Nanobody variants against the flagellar chaperone FliS

The starting design is a nanobody that rests all three of its CDR loops on a helical face of FliS, a flagellar secretion chaperone from Pseudomonadota. Every structure and binding outcome here is computed, not measured.

The target sequence: MLGYAKSSNLAAYQSAAAHGGVAASDPHRLIVMLLDGALERIATARGCMQRNETAEKARLINRAMSIVGELRNSLDLRNGGQIAANLAELYDYMCRRLLLATTENKVEMLDEVSTLLHEIRSAWLAIAPEGRGR

The starting nanobody: QLQLVESGGGLVQAGGSMRLSCAASGTILTYYMGWHRQAPGKQRELVARILAGKTDYDDSVKGRFTISRDNTKNTVYLQMNSLKVEDTAVYYCAAVSVFFRSPSGEWDYWGQGTQVTVSS

The predicted pose of the binder on its target:
Amino acid sequence: MLGYAKSSNLAAYQSAAAHGGVAASDPHRLIVMLLDGALERIATARGCMQRNETAEKARLINRAMSIVGELRNSLDLRNGGQIAANLAELYDYMCRRLLLATTENKVEMLDEVSTLLHEIRSAWLAIAPEGRGR
Amino acid sequence: QLQLVESGGGLVQAGGSMRLSCAASGTILTYYMGWHRQAPGKQRELVARILAGKTDYDDSVKGRFTISRDNTKNTVYLQMNSLKVEDTAVYYCAAVSVFFRSPSGEWDYWGQGTQVTVSS
């Protein structure tokens, strides 16, 4: 069994992706969009941090934390098993690191969260959407 | 393929301390990392594991052993204090991806092991 195919963790993401207008059409794409949205804001915040643009940095990091919170809340912890529990721990950790990154002004903490999100994104992309073939 | 290399083992007096290191060939952020041990004639047993900031310990080592990680060095540590003769074993570093549901008790990647000997 490779990756997350037929995993209850896929069902957890798909279930949470049914919220709001964006979630109604393609749950797999919604999770990718959330991951990309968090990554983009962290990358921009990284630049703001290096340029000492404190207000914009804080706004971007707060928005990234909100997106990570949406990813975390999308998990089916009741039926998602150990994989959902593992992901919940990683998302909780990311939020703590993002908050600390703002307080400590440490680019390294932003880079750590970006690496985690990239790893999750890669694993998610390895799960082909139903009926798409790619 | 994640490769794991243990170091830091050796001979130590009972009551003493020792720190084991496990260097990984790549990022360990999305892996459960664990220390196992196998005493002579015994089954291999999980001693401690870590994911992100969450740690779990076998009851026999709680309060004496601490697992930690340095993500910038892709290294996991096992600090062993108040060592007892019964802690004598080969200690193995192991890893399993958070993205795969491994069968119970199965870890995907293993180091070669490092001997820890506690003398009375």
């Amino acid at each position: 069994m490779l990756g997350y195919a037929k995993s209850s963790n896929l069902a957890a993401y798909q279930s949470a992706a049914a919220h709001g207008g964006v979630a109604a059409s393609d749950p797999h794409r919604l999770i990718v969009m959330l991951l990309d949205g968090a990554l983009e804001r962290i990358a921009t915040a990284r630049g703001c941090m290096q340029r000492n643009e404190t207000a914009e940095k804080a706004r971007l990091i707060n928005r990234a934390m909100s997106i990570v919170g949406e990813l975390r809340n999308s998990l089916d912890l009741r039926n998602g098993g150990q994989i959902a529990a593992n992901l919940a721990e990683l998302y909780d950790y990311m939020c703590r690191r993002l908050l600390l990154a703002t307080t400590e002004n440490k680019v390294e903490m932003l880079d750590e969260v970006s690496t985690l999100l990239h790893e999750i994104r890669s694993a998610w992309l390895a799960i082909a959407p139903e009926g798409r073939g790619r | 393929q994640l490769q794991l290399v243990e170091s830091g083992g050796g001979l130590v007096q009972a009551g003493g301390s020792m720190r084991l290191s496990c260097a990984a060939s790549g990022t360990i952020l999305t892996y459960y990392m664990g220390w196992h041990r196998q005493a002579p004639g015994k089954q291999r047993e999980l001693v401690a594991r870590i994911l992100a900031g969450k740690t779990d310990y076998d009851d026999s080592v709680k309060g004496r052993f601490t697992i930690s990680r340095d993500n910038t060095k892709n290294t996991v540590y096992l600090q062993m204090n108040s060592l007892k003769v019964e802690d004598t074993a080969v200690y193995y570093c192991a890893a399993v991806s958070v993205f795969f549901r491994s069968p119970s008790g199965e870890w995907d990647y293993w180091g070669q092991g490092t001997q820890v000997t506690v003398s009375s």

Residues are numbered sequentially along each chain, without an antibody numbering scheme. In CDR1, Leu29 lies against the target's Glu112, Thr115 and Leu116, and Thr30 against its Glu119. CDR2 covers target Asn86, Glu89, Leu90 and Tyr93. In CDR3, Val98 meets target Asn86, while Phe99 rests on target Glu119, Ile120 and Ala123. Each candidate makes changes to the parent sequence, meaning the best nanobody so far.

How is the G53D candidate predicted to fare against the target, compared with the starting design? It fares far better and becomes the parent sequence. Gly53 in CDR2 only grazes target Tyr93, whereas aspartate rests on that ring and forms a salt bridge with target Arg96. Pairing opposite charges probably supplies much of the gain. Binder Thr27 also reaches target Glu119, and binder Phe99 reaches target Leu87.

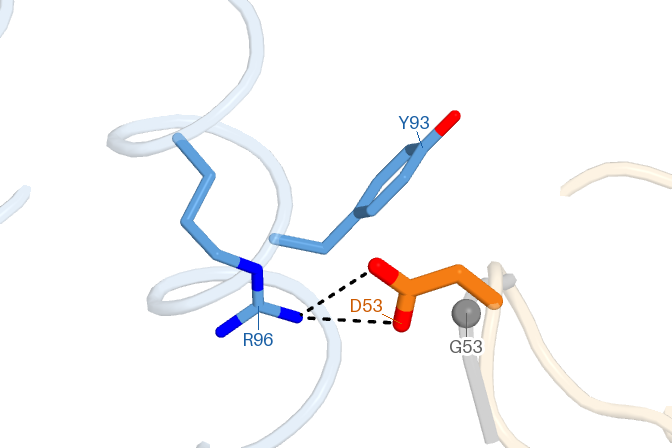
G53D beside target Tyr93 and Arg96, with the old side chain in gray, the new one in orange and target residues in blue. Dashes in these pictures mark polar contacts in a single prediction; the text goes by what most predictions agree on, which may be fewer bonds.

Assume F99V is introduced. Is binding predicted to drop? Yes, sharply. The CDR3 phenylalanine spans target Leu87, Glu119, Ile120 and Ala123, but valine keeps only Ala123. It seems too short to cover this largely hydrophobic patch, and a new contact between binder Phe100 and target Ala123 does not compensate.

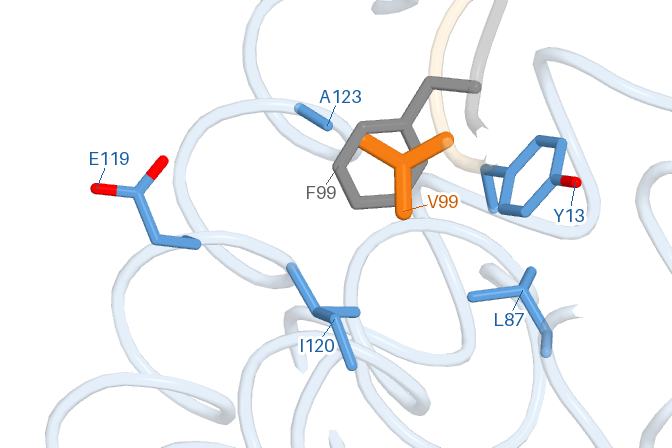
F99V with target Leu87, Glu119, Ile120 and Ala123.

Is T30L+V98P+F99L predicted to bind worse than the parent sequence? Yes, much worse. In CDR1, Leu30 adds target Leu116. In CDR3, Pro98 keeps the backbone hydrogen bond to target Asn86, and Leu99 meets the same residues as phenylalanine. Although binder Thr27 leaves target Glu119, the contacts hardly explain so large a loss, and no single change can be blamed.

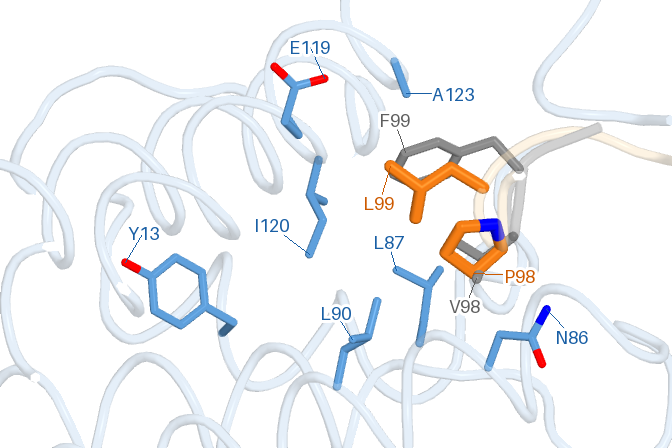
F99L and V98P among target Asn86, Leu87, Leu90, Ile120 and Ala123.

What happens to predicted binding if we go with T30S? It gets weaker. Thr30 in CDR1 presses against target Glu119, and serine trades that packing for a hydrogen bond. Threonine's extra methyl group may be worth more here than a bond that must compete with water.

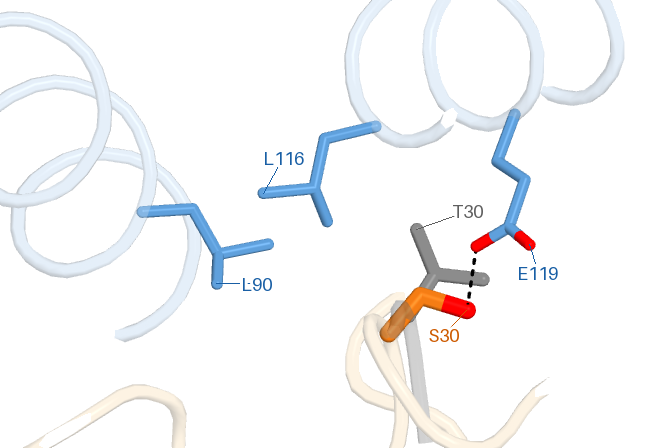
T30S near target Leu90, Leu116 and Glu119.

How does D53N compare with the parent sequence in the prediction? It fares worse. Asparagine is about the size of aspartate and still lies on target Tyr93, but this neutral CDR2 residue forms no salt bridge with target Arg96. Binder Phe99 also loses target Leu87. The comparison suggests that the charge itself matters.

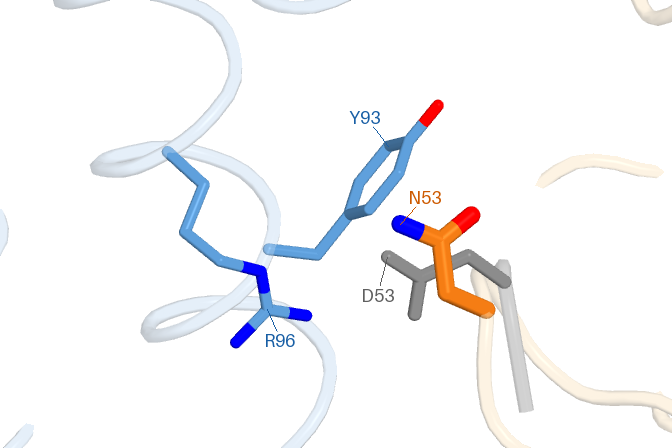
D53N with target Tyr93 and Arg96.

Suppose the change is F99T. Is binding expected to fall? Yes, steeply. The candidate cannot be placed reliably on the target, so its contacts are unknown. A small, polar threonine in CDR3 is presumably a poor substitute for the ring that covers target Leu87, Ile120 and Ala123.

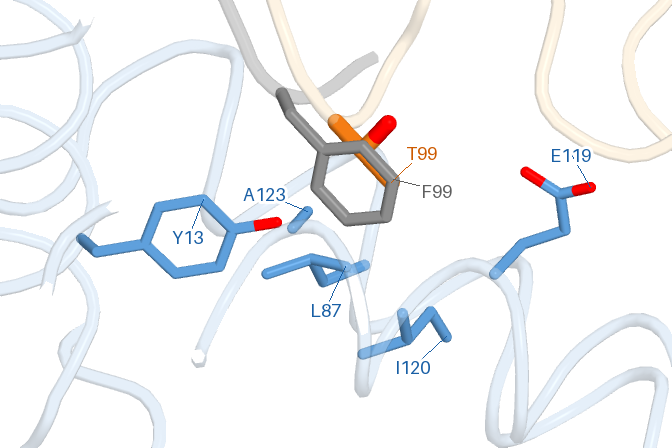
F99T shown with target Leu87, Glu119, Ile120 and Ala123.

Is the D53E candidate a weaker predicted binder than the parent sequence? No, it is about equivalent. Glutamate preserves both the packing against target Tyr93 and the salt bridge to target Arg96, though binder Thr27 loses target Glu119. This CDR2 site appears to accept an acid of either length. Asp53 stays in the parent sequence.

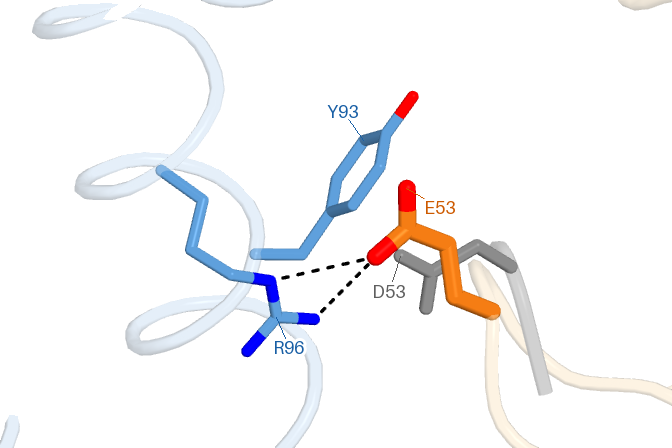
D53E next to target Tyr93 and Arg96.

What does T30Y+D53F+F100Y do to modelled binding? It weakens it. Tyr30 in CDR1 adds contact with target Leu116 and a hydrogen bond to target Glu119, while position 100 in CDR3 only brushes the target before and after. Phe53 in CDR2 lies against target Tyr93 and Arg96 without a salt bridge. Losing that charge is a plausible cause, given D53N, but the changes are not separated here.

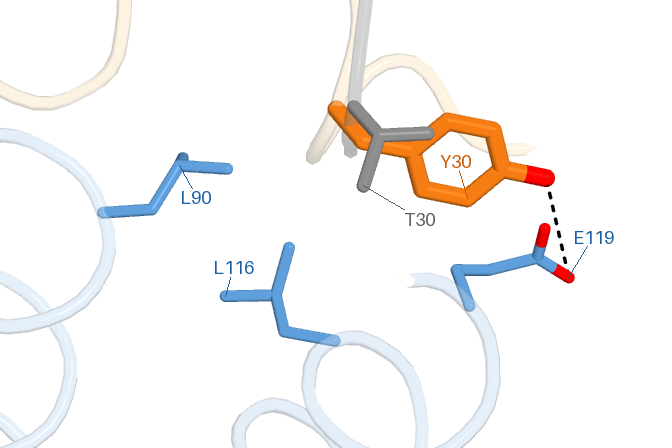
T30Y with target Leu90, Leu116 and Glu119.

How does L51M fare in the prediction, set against the parent sequence? It fares better and is carried forward. In the parent, Leu51 of CDR2 touches target Leu90; methionine keeps that contact and extends to target Glu89. Its longer, flexible chain may follow the helix surface more closely, even though binder Phe99 gives up target Leu87.

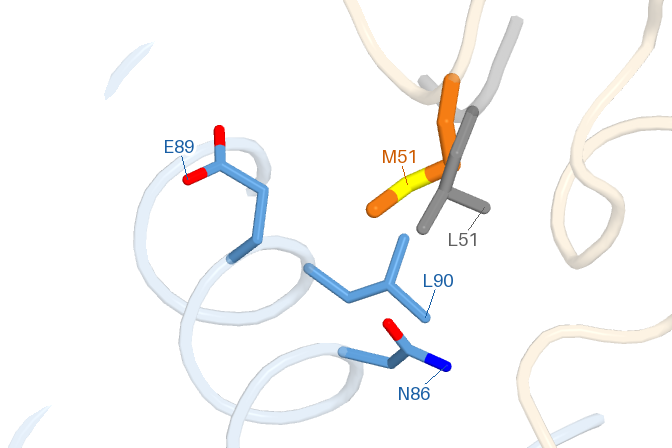
L51M beside target Asn86, Glu89 and Leu90.

Assume L29E+M51Q+F100N is introduced. Does predicted binding drop? Yes, greatly, and no dependable bound arrangement emerges. Each CDR loses a hydrophobic side chain: Leu29 from against target Glu112, Thr115 and Leu116, Met51 from target Glu89 and Leu90, and Phe100 from target Asn9. The new glutamate could be repelled by target Glu112, but its share of the loss is unknown.

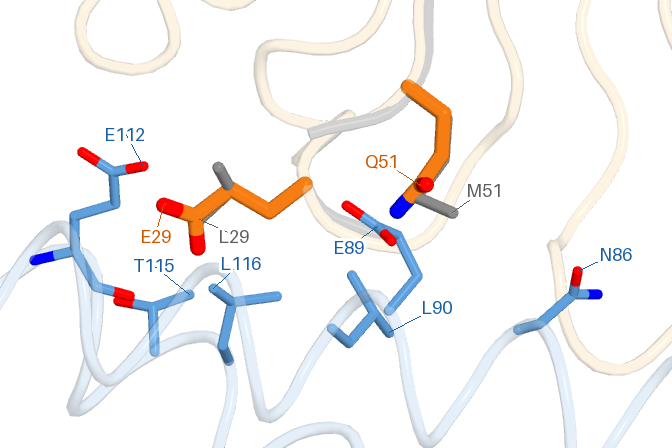
L29E and M51Q laid onto the parent's pose, with target Glu89, Leu90, Glu112, Thr115 and Leu116.

Is F99I expected to bind less well than the parent sequence? Yes, it is worse. In this parent, Phe99 of CDR3 contacts target Tyr13, Ile120 and Ala123. Isoleucine keeps the latter two, while binder Tyr32 loses its hydrogen bond and packing with target Asn86. The penalty is milder than valine's in the earlier parent, which is consistent with a need for hydrophobic bulk.

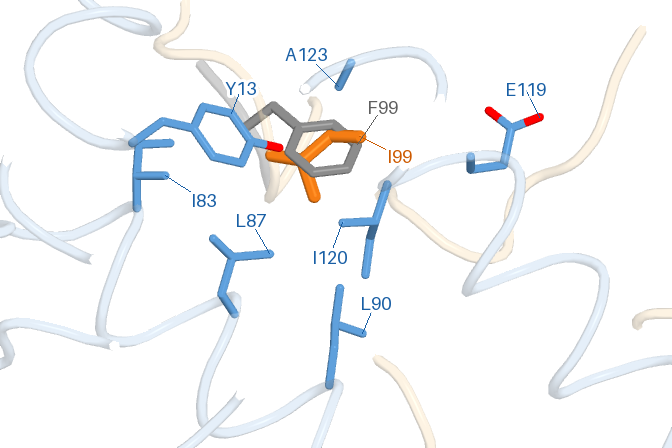
F99I among target Tyr13, Leu87, Ile120 and Ala123.

What happens to computed binding with A52Y? It becomes far weaker. Ala52 in CDR2 sits against target Tyr93. Tyrosine also reaches target Leu90, but binder Met51 loses its own contact with that leucine. The large ring probably crowds its neighbour in a space that suits a methyl group.

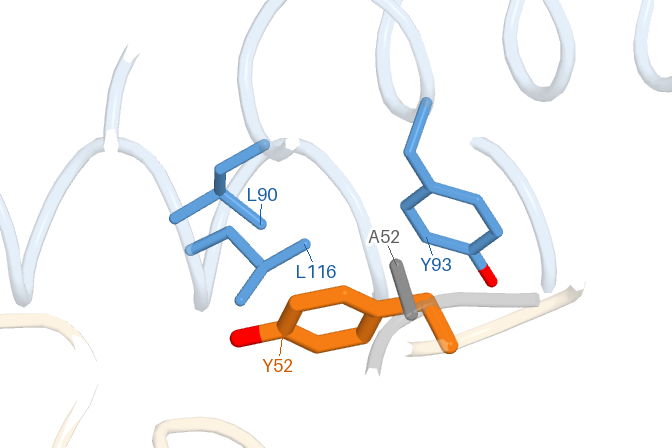
A52Y with target Leu90, Tyr93 and Leu116.

Briefly, how is V98E predicted to fare relative to the parent sequence? It fares much worse. Val98 in CDR3 rests on target Asn86 and hydrogen-bonds to it through the backbone. The glutamate candidate has no trustworthy pose to inspect, but a charge close to the target's Leu87 and Leu90 would likely be costly to bury.

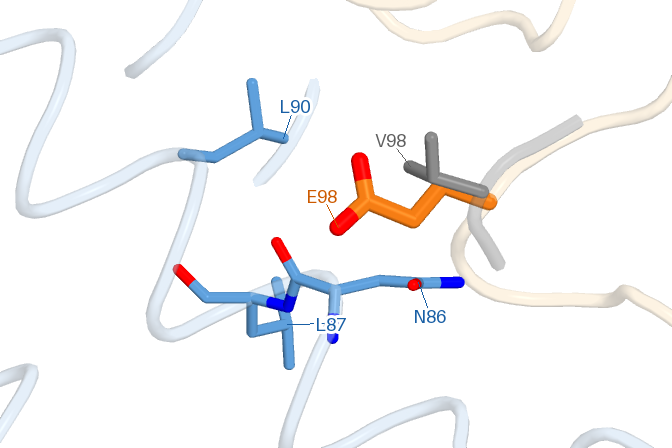
V98E near target Asn86, Leu87 and Leu90.

Suppose we introduce S97E. Is binding predicted to decline? Yes, by a wide margin. Ser97 in CDR3 has no lasting contact with the target, whereas glutamate brings a negative charge close to target Glu119. Repulsion is the likely cause, so even a position outside the contact surface can be sensitive to nearby charge.

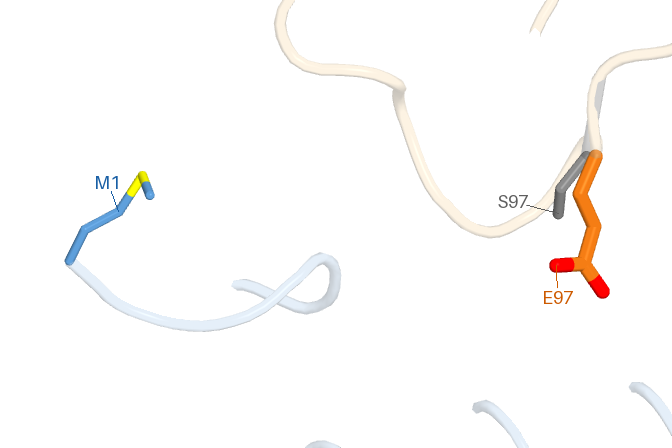
S97E with target Met1.

Is M51Y worse than the parent sequence in predicted binding? Yes, far worse. Tyrosine at this CDR2 position retains target Glu89 and Leu90, and adds both packing with target Asn86 and a hydrogen bond to its backbone. These contacts do not explain the loss, though a rigid ring may fit less comfortably than methionine.

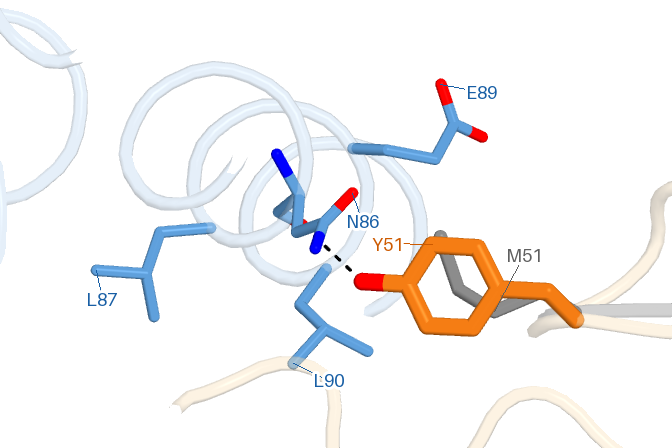
M51Y beside target Asn86, Glu89 and Leu90.

What happens to predicted binding if we make F99T in the parent that now carries Met51? It gets much weaker, as before. The CDR3 ring that meets target Tyr13, Ile120 and Ala123 is gone, and the nanobody's placement is again uncertain. Methionine in CDR2 apparently cannot make up for it.

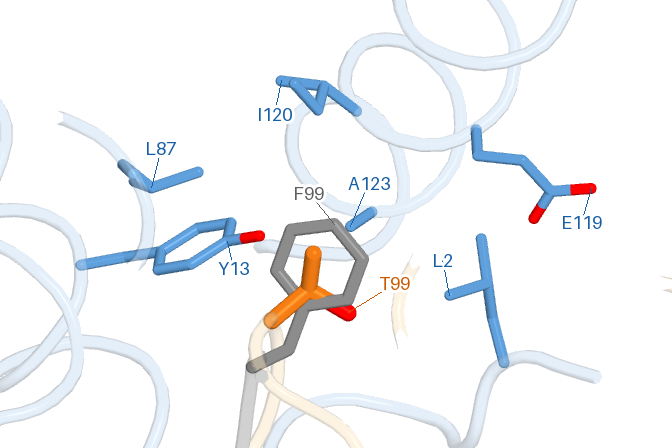
F99T with target Leu2, Tyr13, Ile120 and Ala123.

How does the modelled K54Y candidate compare with the parent sequence? It fares far worse. Lys54 in CDR2 lies along target Glu89, which tyrosine scarcely reaches. No salt bridge is seen in the parent, but lysine's positive charge may still suit this acidic spot, so the change could cost both packing and attraction.

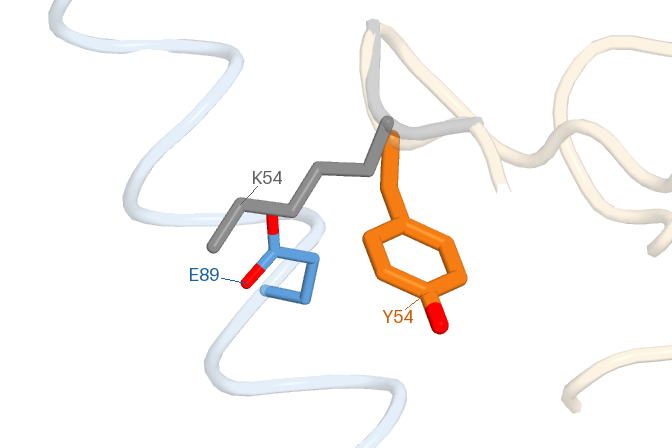
K54Y next to target Glu89.

Assume T27S+R101K+Y109E is introduced. Is binding predicted to drop? No, it is predicted to rise, and all three changes are kept. In CDR1, Thr27 only skims target Thr115 and Glu119, whereas Ser27 hydrogen-bonds to that glutamate, as binder Thr30 now does too. In CDR3, Lys101 settles on target Ile83, where arginine made only glancing contact with target Asn9. Position 109 has no steady contact either way. The new bonds and packing may both help, but no change can be credited alone.

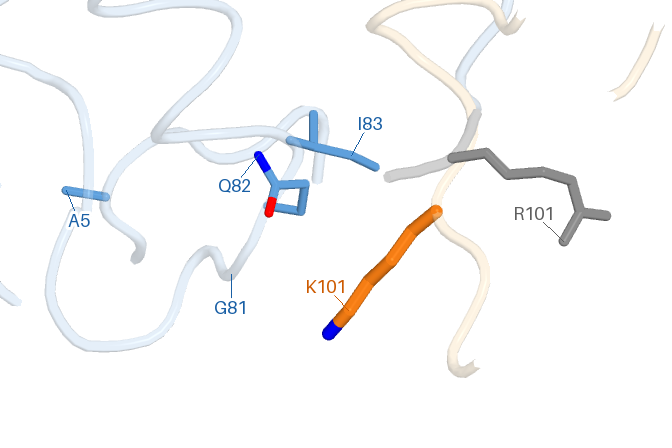
R101K with target Ala5, Gly81, Gln82 and Ile83.

The best design overall carries T27S+L51M+G53D+R101K+Y109E. It is predicted to bind far better than the starting design, and its interface is modelled with confidence.

Its sequence: QLQLVESGGGLVQAGGSMRLSCAASGSILTYYMGWHRQAPGKQRELVARIMADKTDYDDSVKGRFTISRDNTKNTVYLQMNSLKVEDTAVYYCAAVSVFFKSPSGEWDEWGQGTQVTVSS

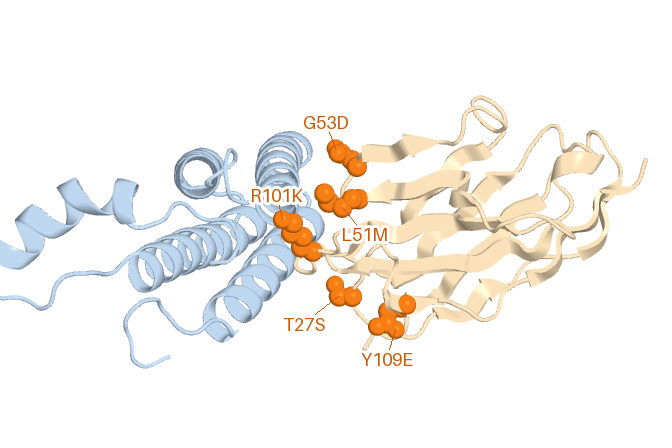
The whole final complex, with the target in pale blue, the binder in pale orange and the side chains that differ from the start as orange spheres.

For this face of FliS, the predictions favor closely fitted hydrophobic contacts combined with well-matched charges. The clearest preferences are for phenylalanine at binder position 99, over target Ile120 and Ala123, and an acid at binder position 53, beside target Tyr93 and Arg96. In the rest of CDR2, they favor flexible methionine at 51 against target Glu89 and Leu90, small alanine at 52, and lysine at 54 along target Glu89.

The favored interface also holds target Asn86 with binder Val98 and Tyr32, rests binder Leu29 on target Leu116, and offers target Glu119 the hydroxyl groups of binder Ser27 and Thr30, although positions 27, 29 and 32 are not tested alone. The predictions argue against smaller or polar side chains at binder position 99, removing the negative charge at 53, glutamate at 97 or 98, and tyrosine at 51, 52 or 54, even where the larger side chain adds contacts.